Mutating a minibinder against an Aeromonas head decoration protein

The surface that this minibinder covered on the Aeromonas head decoration protein was mostly loop. One loop carried a tryptophan among glycines and alanines, an acidic stretch ran out of a strand bearing a leucine, and another loop offered a valine, glycines and a glutamine. All structures and binding outcomes here were computed rather than measured.

Target sequence: MTQFSRKAELRLSSIVAAGHPPIIHSIALKAGWAGIEAGVPLHVTTDGADLWDGEASVPVTPGVDAAPATVALPMMGIALNTPQAGDGSVLALLHGCYRADAVTVGGQGLTQAQALTLMAAGLYPEDSWGG

Starting binder, 91 residues: MVKALVNNARVLKRRDPSAGELYNAAIGIKMVFRDARGDEEKAQRVKNIKARIREEGSYSEKDKKELYNLLQELINAYRDVIKKEYPDFFN

A model of the two together, with the target as the first chain:
């Protein structure tokens, strides 16, 4: 509790929108993936989390064209802290509402297609009106 | 877009950005080449660098330097807009 609440930069109030109960978990990072910036969307895979590259549909199936895929819904999140070098995990919003102006892909705001992809994963944008 | 270019320049000028920071900058650089400039060749070069970073969880200095050079091309292309909105960026 104390380690992750005091040593990580937490941006809960600037990223998580009020009015909906959030589901927040510490999730493993893929090996070598430190320094993810708070406010970026993530893919959560069996090997850990990495950055979502903003493509509106991301294959969960390897490049085997003929094989049917066993497809779970893609698990996505929004990073709520910036992990430091050597950290093996990131705090992520996995379900709930986020402030639309706090989330970026490639340093840019979300497109409509990107926002709809996040909504399919249970992440819902809200405009900030209270500051 | 101009804010993203400036922020990505700050990341790429640092001595040792993380793989995640570099990957995020690459996403933005690719989007500008593909979507704003219609330059599929340079977007593909960035896509190849992104793929290596994601696969390895790390980056080479060669790939970082190529991203930096590609970003400088974008900064030069948008120099007038960047100077208007971020007047101290070039000082």
């Amino acid at each position: 509790m104390t380690q992750f609440s005091r040593k990580a930069e937490l941006r809960l109030s600037s990223i998580v929108a009020a009015g909906h109960p959030p589901i927040i978990h510490s999730i493993a990072l893929k090996a070598g993936w430190a320094g993810i910036e708070a406010g970026v969307p993530l893919h959560v895979t069996t090997d850990g989390a990495d950055l979502w590259d903003g493509e509106a549909s991301v294959p969960v199936t390897p490049g085997v064209d003929a094989a049917p895929a066993t497809v779970a819904l893609p698990m996505m999140g929004i990073a709520l802290n910036t992990p430091q070098a050597g950290d093996g995990s990131v705090l992520a919003l996995l379900h709930g509402c986020y402030r639309a102006d706090a989330v970026t892909v490639g340093g840019q705001g979300l497109t409509q297609a990107q926002a709809l992809t996040l909504m399919a994963a249970g992440l819902y944008p809200e405009d900030s009106w209270g500051g | 877009m101009v804010k993203a270019l400036v922020n990505n320049a700050r990341v790429l000028k640092r001595r040792d950005p993380s793989a995640g920071e570099l990957y995020n900058a690459a996403i933005g650089i690719k989007m500008v080449f593909r979507d704003a400039r219609g330059d599929e060749e340079k977007a593909q070069r960035v896509k190849n660098i992104k793929a290596r970073i994601r696969e390895e969880g790390s980056y080479s200095e060669k790939d970082k330097k190529e991203l930096y050079n590609l970003l400088q091309e974008l900064i030069n292309a948008y120099r007038d807009v960047i100077k208007k909105e971020y007047p101290d960026f070039f000082n």

Each candidate was made from, and compared with, the best design so far, which I call the template.

1. S18R rendered the binder far less sticky toward the target in the prediction. Binder Ser18, in the loop before helix 2, had hydrogen bonded to the backbone of target Ala34. The arginine version could not be placed reliably. A serine hydroxyl works close to its own main chain, so a long, charged replacement probably did not suit such a close approach.

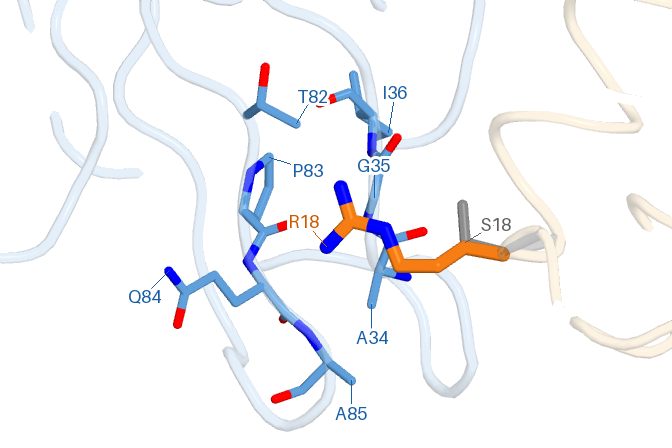
S18R laid onto the template's pose near target Ala34, Gly35 and Ile36, with the old side chain gray, the new one orange and target residues blue. These views use one predicted model apiece and draw its polar contacts as dashes; the text goes by what most predictions agree on, which may be fewer bonds.

2. E21T, computed against the template, came out negative for binding. Binder Glu21, early in helix 2, had rested against target Gly35, and the mutant had no dependable pose. Threonine is shorter and branches next to the backbone, so it may have lacked the reach or strained the helix.

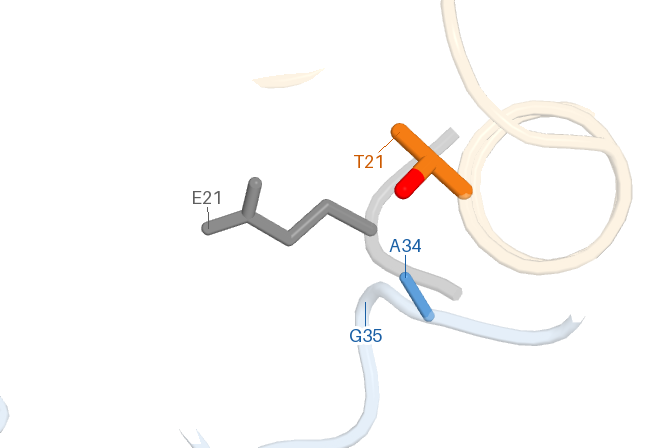
E21T beside target Ala34 and Gly35.

3. R54M: a far worse predicted binder. From helix 3, binder Arg54 had lain against target Trp33 and formed a salt bridge with target Asp50, although it also sat near the like charge of target Lys30. No convincing complex emerged with methionine. My inference is that the salt bridge was worth more than any relief from repulsion.

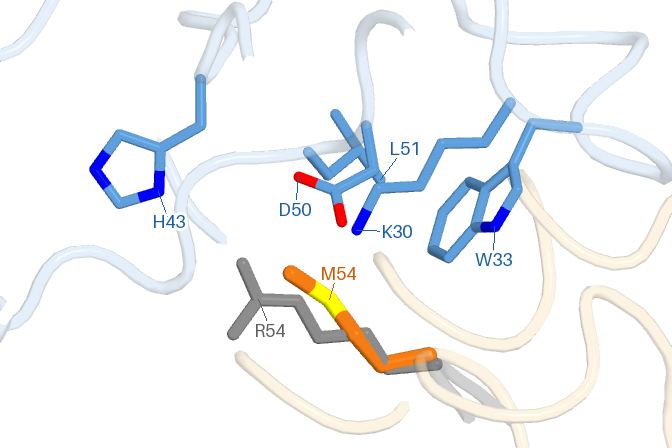
R54M laid onto the template's pose, with target Lys30, Trp33, His43, Asp50 and Leu51.

4. Modelling suggested that Y23H loosened binding relative to the template. Binder Tyr23 on helix 2 had spanned target Trp33, Leu51 and Asp53, linking the tryptophan loop to the acidic stretch. The mutant's position was uncertain, but histidine's smaller, more polar ring would plausibly cover that patch less well.

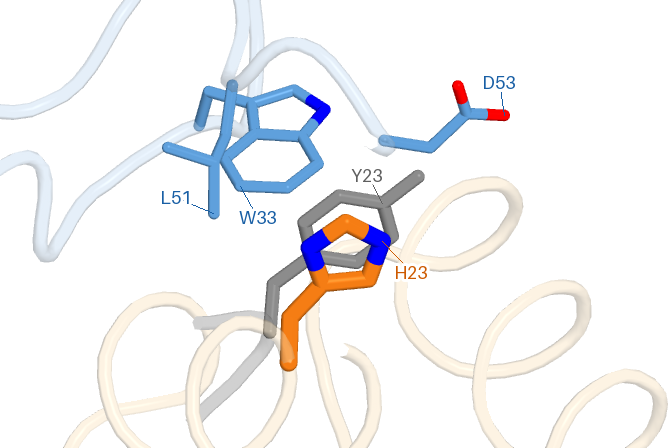
Y23H with target Trp33, Leu51 and Asp53.

5. A4V, I27V, K30R and R54H together left the binder far less sticky in the prediction. In the template, binder Ala4 on helix 1 touched target Gly107. On helix 2, binder Ile27 lay against target Asp53, Val105 and Gly106, and binder Lys30 paired with target Glu55. The candidate found no reliable placement. Losing binder Arg54 was a reasonable suspect after candidate 3, but the blame could not be assigned to one mutation.

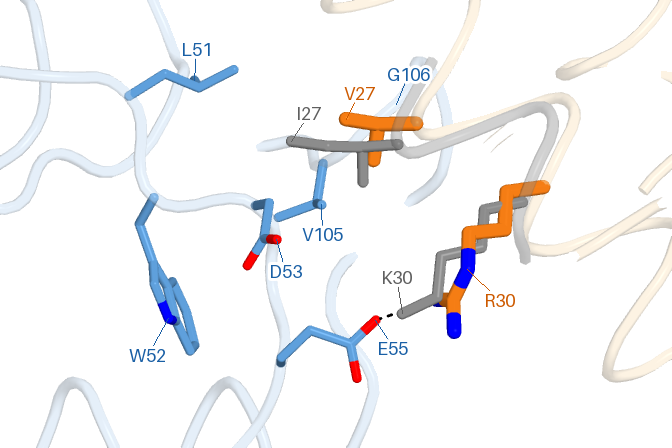
I27V and K30R among target Leu51, Asp53, Glu55, Val105 and Gly106.

6. For A19L, the computed outcome was strongly positive for binding. Binder Ala19, at the start of helix 2, had only grazed target Gly32, whereas leucine packed against both Gly32 and Trp33. Binder Gly20 gained a main-chain hydrogen bond with the backbone of target Ala34, binder Asn24 settled against target Gly106, and binder Arg54 hydrogen bonded to the backbone of target Leu51. The salt bridge from binder Lys50 to target Asp53 was lost. The larger hydrophobic side chain apparently filled space beside the tryptophan and helped seat the helix. This candidate became the template.

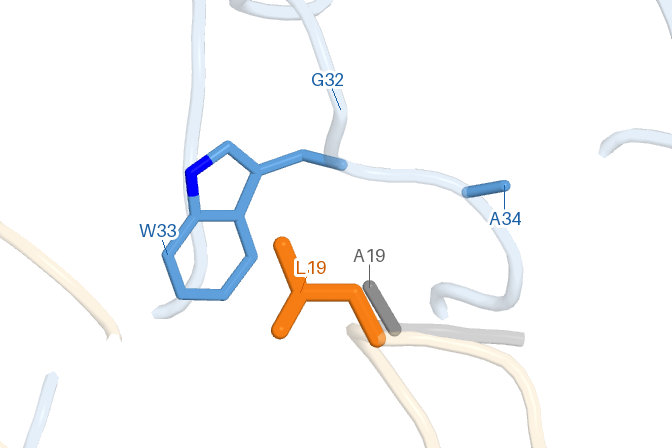
A19L beside target Gly32, Trp33 and Ala34.

7. Y23R, N24Q, I27H and K50H: a much worse binder, by prediction. Binder Tyr23 and Ile27 had covered the hydrophobic middle of the site, binder Asn24 had hydrogen bonded to the backbone of target Gly106, and binder Lys50 on helix 3 had made only marginal contact. There was no trustworthy pose to inspect. Putting charged or polar groups over target Leu51 and Val105 was probably costly, though these mutations were not separated.

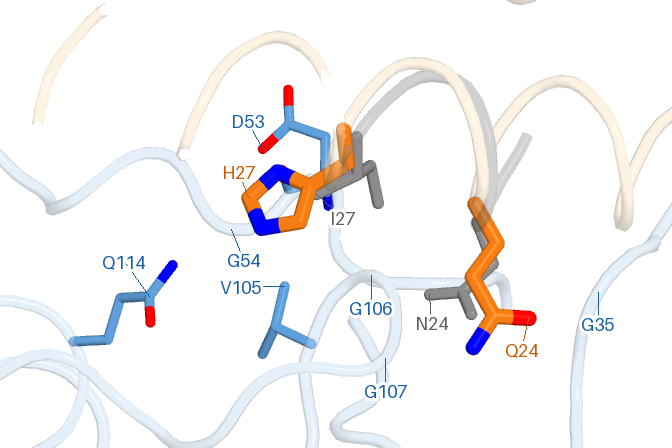
I27H and N24Q near target Asp53, Val105, Gly106 and Gly107.

8. The modelled complex indicated that G28A weakened binding. Binder Gly28 on helix 2 had scarcely reached target Gly106 and Gln108. Alanine packed against that glycine, and binder Lys50 gained contact with target Asp53. The contacts did not explain the decline, a reminder that more touching need not mean a better design.

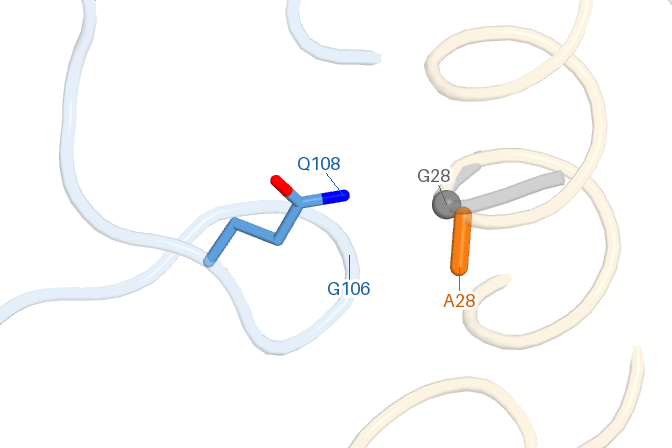
G28A opposite target Gly106 and Gln108.

9. K30R on its own made the binder stickier in the model. Binder Arg30 kept the salt bridge that lysine had made with target Glu55 and also packed against that residue, while binder Lys50 came to rest on target Asp53. Arginine's broad, flat guanidinium group likely supplied extra surface with the same charge. The mutation was carried forward in the template, although it had earlier been part of the unsuccessful candidate 5.

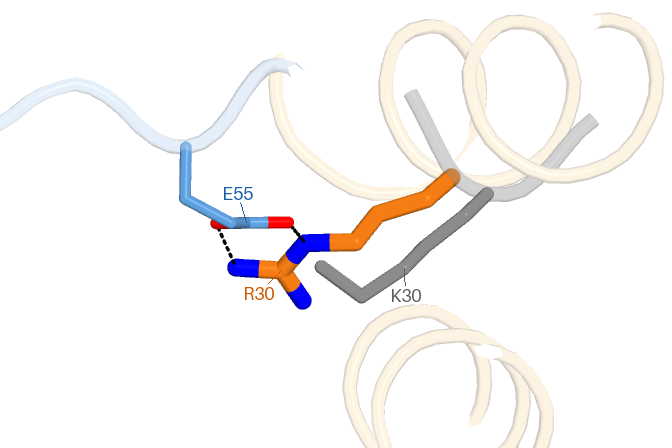
K30R with target Glu55.

10. S18R, computed against the updated template, was strongly negative for binding. Binder Ser18 had been both packing against target Ala34 and hydrogen bonding to its backbone. Arginine again left the complex without a credible pose, so the gains elsewhere had evidently not made this loop position more tolerant of it.

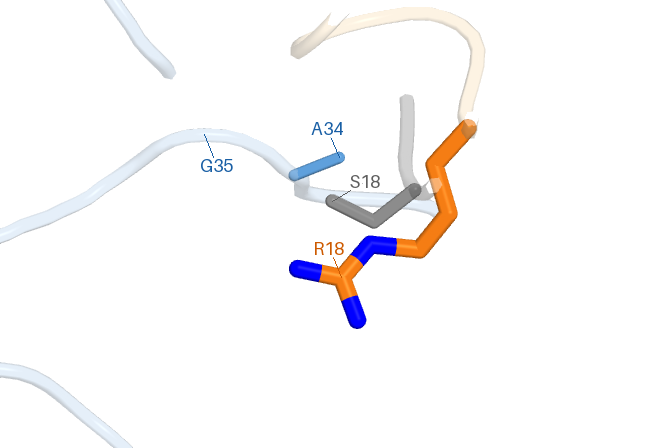
S18R next to target Ala34 and Gly35.

11. L19K, E21Q, R30K and E40L: a far poorer predicted binder. Binder Lys19 still lay on target Trp33 but no longer on Gly32, and binder Lys30 kept the salt bridge to target Glu55 without the packing. Binder position 21 stayed marginal, and position 40 on helix 3 made no lasting contact either way. Target Ala34 lost its packing with binder Ser18 and its hydrogen bond with binder Gly20, and binder Lys50 came off target Asp53. Replacing both residues that had helped earlier was the likeliest explanation.

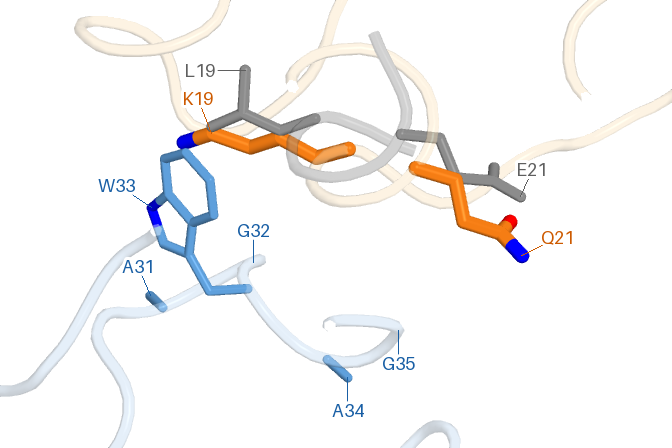
L19K and E21Q along the target loop from Ala31 to Gly35.

12. The modelled complex suggested that N8F left binding about unchanged. Binder Asn8 on helix 1 had only brushed target Gly106. Phenylalanine packed against it, but binder Tyr23 lost its contact with target Asp53, and the two effects may have cancelled. The template stayed as it was.

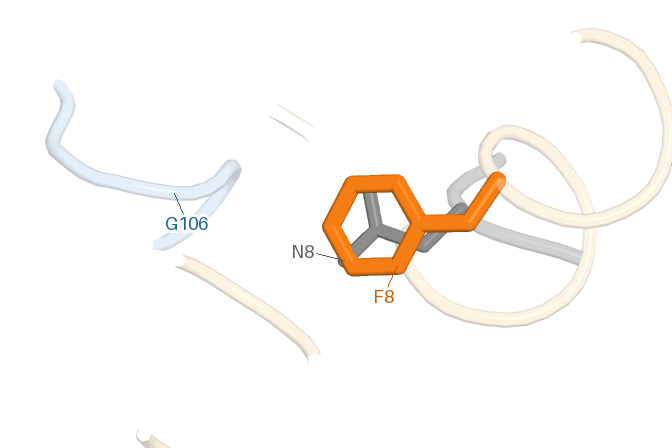
N8F beside target Gly106.

13. N24L, R30F, R34Y and K50I were predicted to render the binder far less sticky. Binder Arg30, Arg34 and Lys50 had all formed salt bridges with target Glu55, while binder Asn24 and Lys50 had hydrogen bonded to the target backbone at Gly106 and Asp53, respectively. No reliable arrangement was found. The largely hydrophobic replacements presumably left the acidic loop without its charged partners.

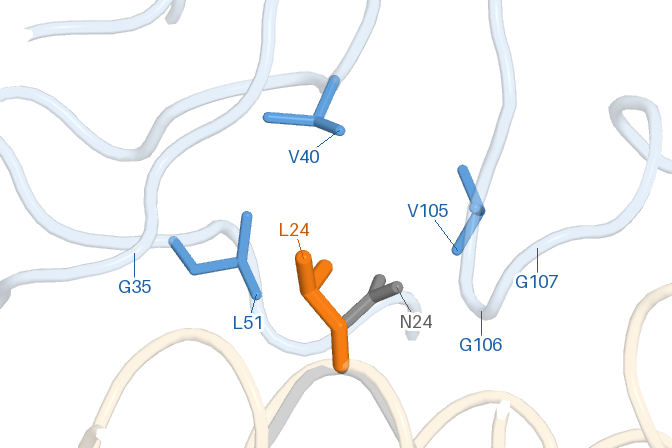
N24L laid onto the template's pose near target Leu51, Val105, Gly106 and Gly107.

14. With L19W, the computed result was sharply negative for binding. Binder Leu19 had fitted against target Gly32 and Trp33, but the new tryptophan lay on target Ala34 instead. That alanine lost its hydrogen bonds to binder Ser18 and Gly20, along with the serine's packing. A new contact between binder Ala4 and target Gln108 did not compensate. The indole ring seemed too bulky for the space leucine had filled.

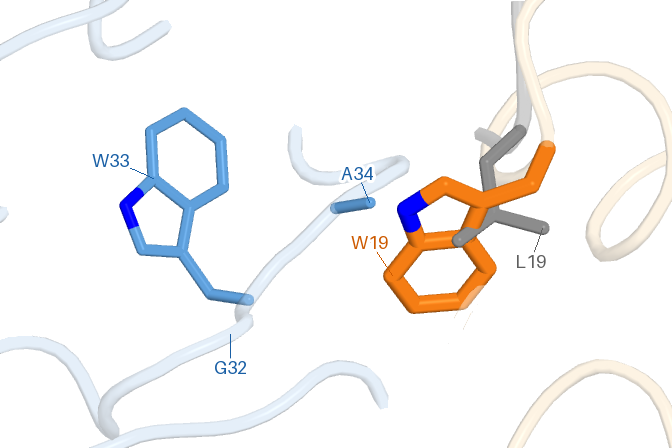
L19W with target Gly32, Trp33 and Ala34, the template laid onto the new pose.

15. L19A: a worse binder in the prediction. Back at alanine, binder position 19 lost target Trp33 and hardly reached Gly32. Binder Asn24 and Arg54 lost their hydrogen bonds to the target backbone, and binder Ile27 came away from target Leu51, although binder Glu21 regained target Gly35. The reversal supported the idea that leucine helped position the wider interface.

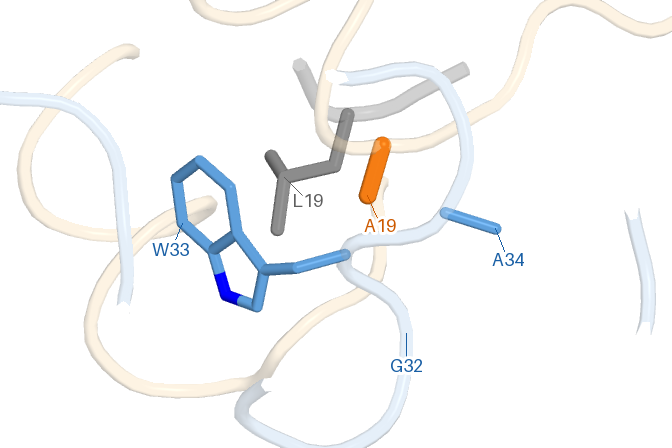
L19A near target Gly32, Trp33 and Ala34.

16. Modelling suggested that N8F, Y23F, V32T and E85Y together tightened binding. Binder Val32 on helix 2 had only skimmed target Gln108, and threonine, similar in shape but with a hydroxyl, hydrogen bonded to it. Binder Phe23 kept the tyrosine's contacts with target Trp33, Leu51 and Asp53, and binder Phe8 lay on target Gly106. Binder position 85 on helix 4 had no consistent contact before or after. Packing was lost between binder Asn24 and target Leu51, and between binder Lys50 and target Asp53. The new hydrogen bond was a plausible contributor, but only N8F had been tried alone, with little effect. All four mutations entered the template.

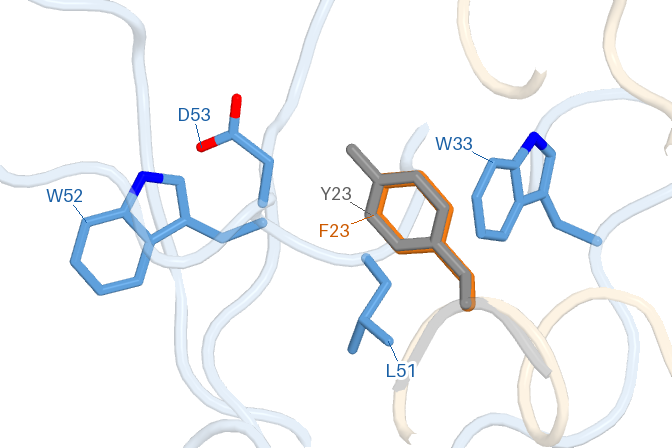
Y23F with target Trp33, Leu51, Trp52 and Asp53.

17. L19F, E21W, I27F and R30Y made the modelled binder far less sticky. Binder Leu19 had fitted the tryptophan loop, binder Ile27 had nestled among target Leu51, Asp53, Val105 and Gly106, and binder Arg30 had paired with target Glu55. Binder Glu21 had been peripheral. The candidate could not be positioned with confidence. So many aromatic rings may have crowded helix 2 off the surface, and a salt-bridging charge was removed as well.

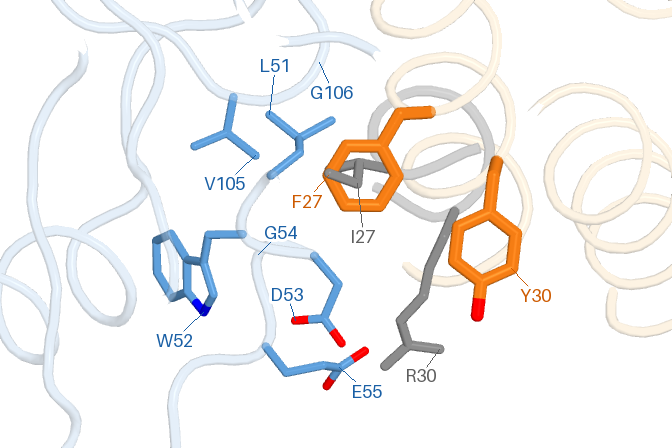
I27F and R30Y among target Leu51, Asp53, Glu55, Val105 and Gly106.

The best design overall was candidate 16, which carried N8F, A19L, Y23F, K30R, V32T and E85Y. It was predicted to bind far better than the starting binder, and its interface was modelled with confidence.

Final sequence: MVKALVNFARVLKRRDPSLGELFNAAIGIRMTFRDARGDEEKAQRVKNIKARIREEGSYSEKDKKELYNLLQELINAYRDVIKKYYPDFFN

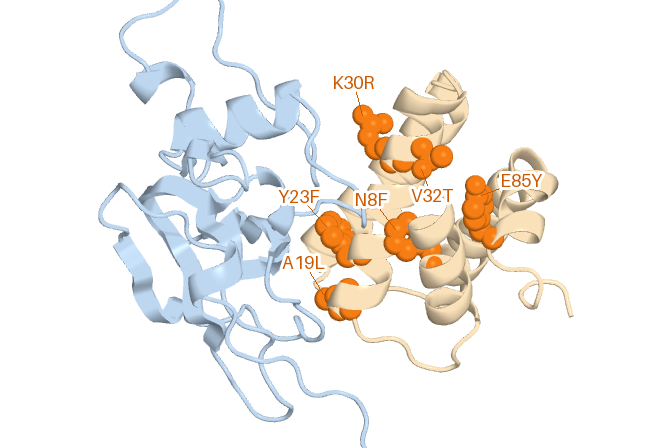
The whole final complex, with the target pale blue, the binder pale orange and the side chains that differ from the start as orange spheres.

For this target, the predictions favored an interface carried by binder helix 2, with support from helix 3. Against the target loop from Gly32 to Ala34, they favored a small hydrogen-bonding serine at binder position 18, a medium-sized hydrophobic residue at 19 and a backbone hydrogen bond from Gly20. Leucine at 19 beat both alanine and tryptophan. Over target Trp33, Leu51 and Val105, the preferred designs had tyrosine or phenylalanine at binder position 23 and aliphatic Ile27 and Met31, with binder Asn24 bonding to the target backbone and Thr32 possibly helping at target Gln108. The acidic stretch called for positive charge: binder Arg30, Arg34 and Lys50 around target Glu55, and binder Arg54 at target Asp50.

On the binder, the predictions argued against arginine at 18, threonine at 21, histidine at 23, alanine at 28 and methionine at 54. They also disfavored making the hydrophobic middle polar, stripping the basic residues and loading helix 2 with aromatic rings, though those lessons came only from grouped mutations.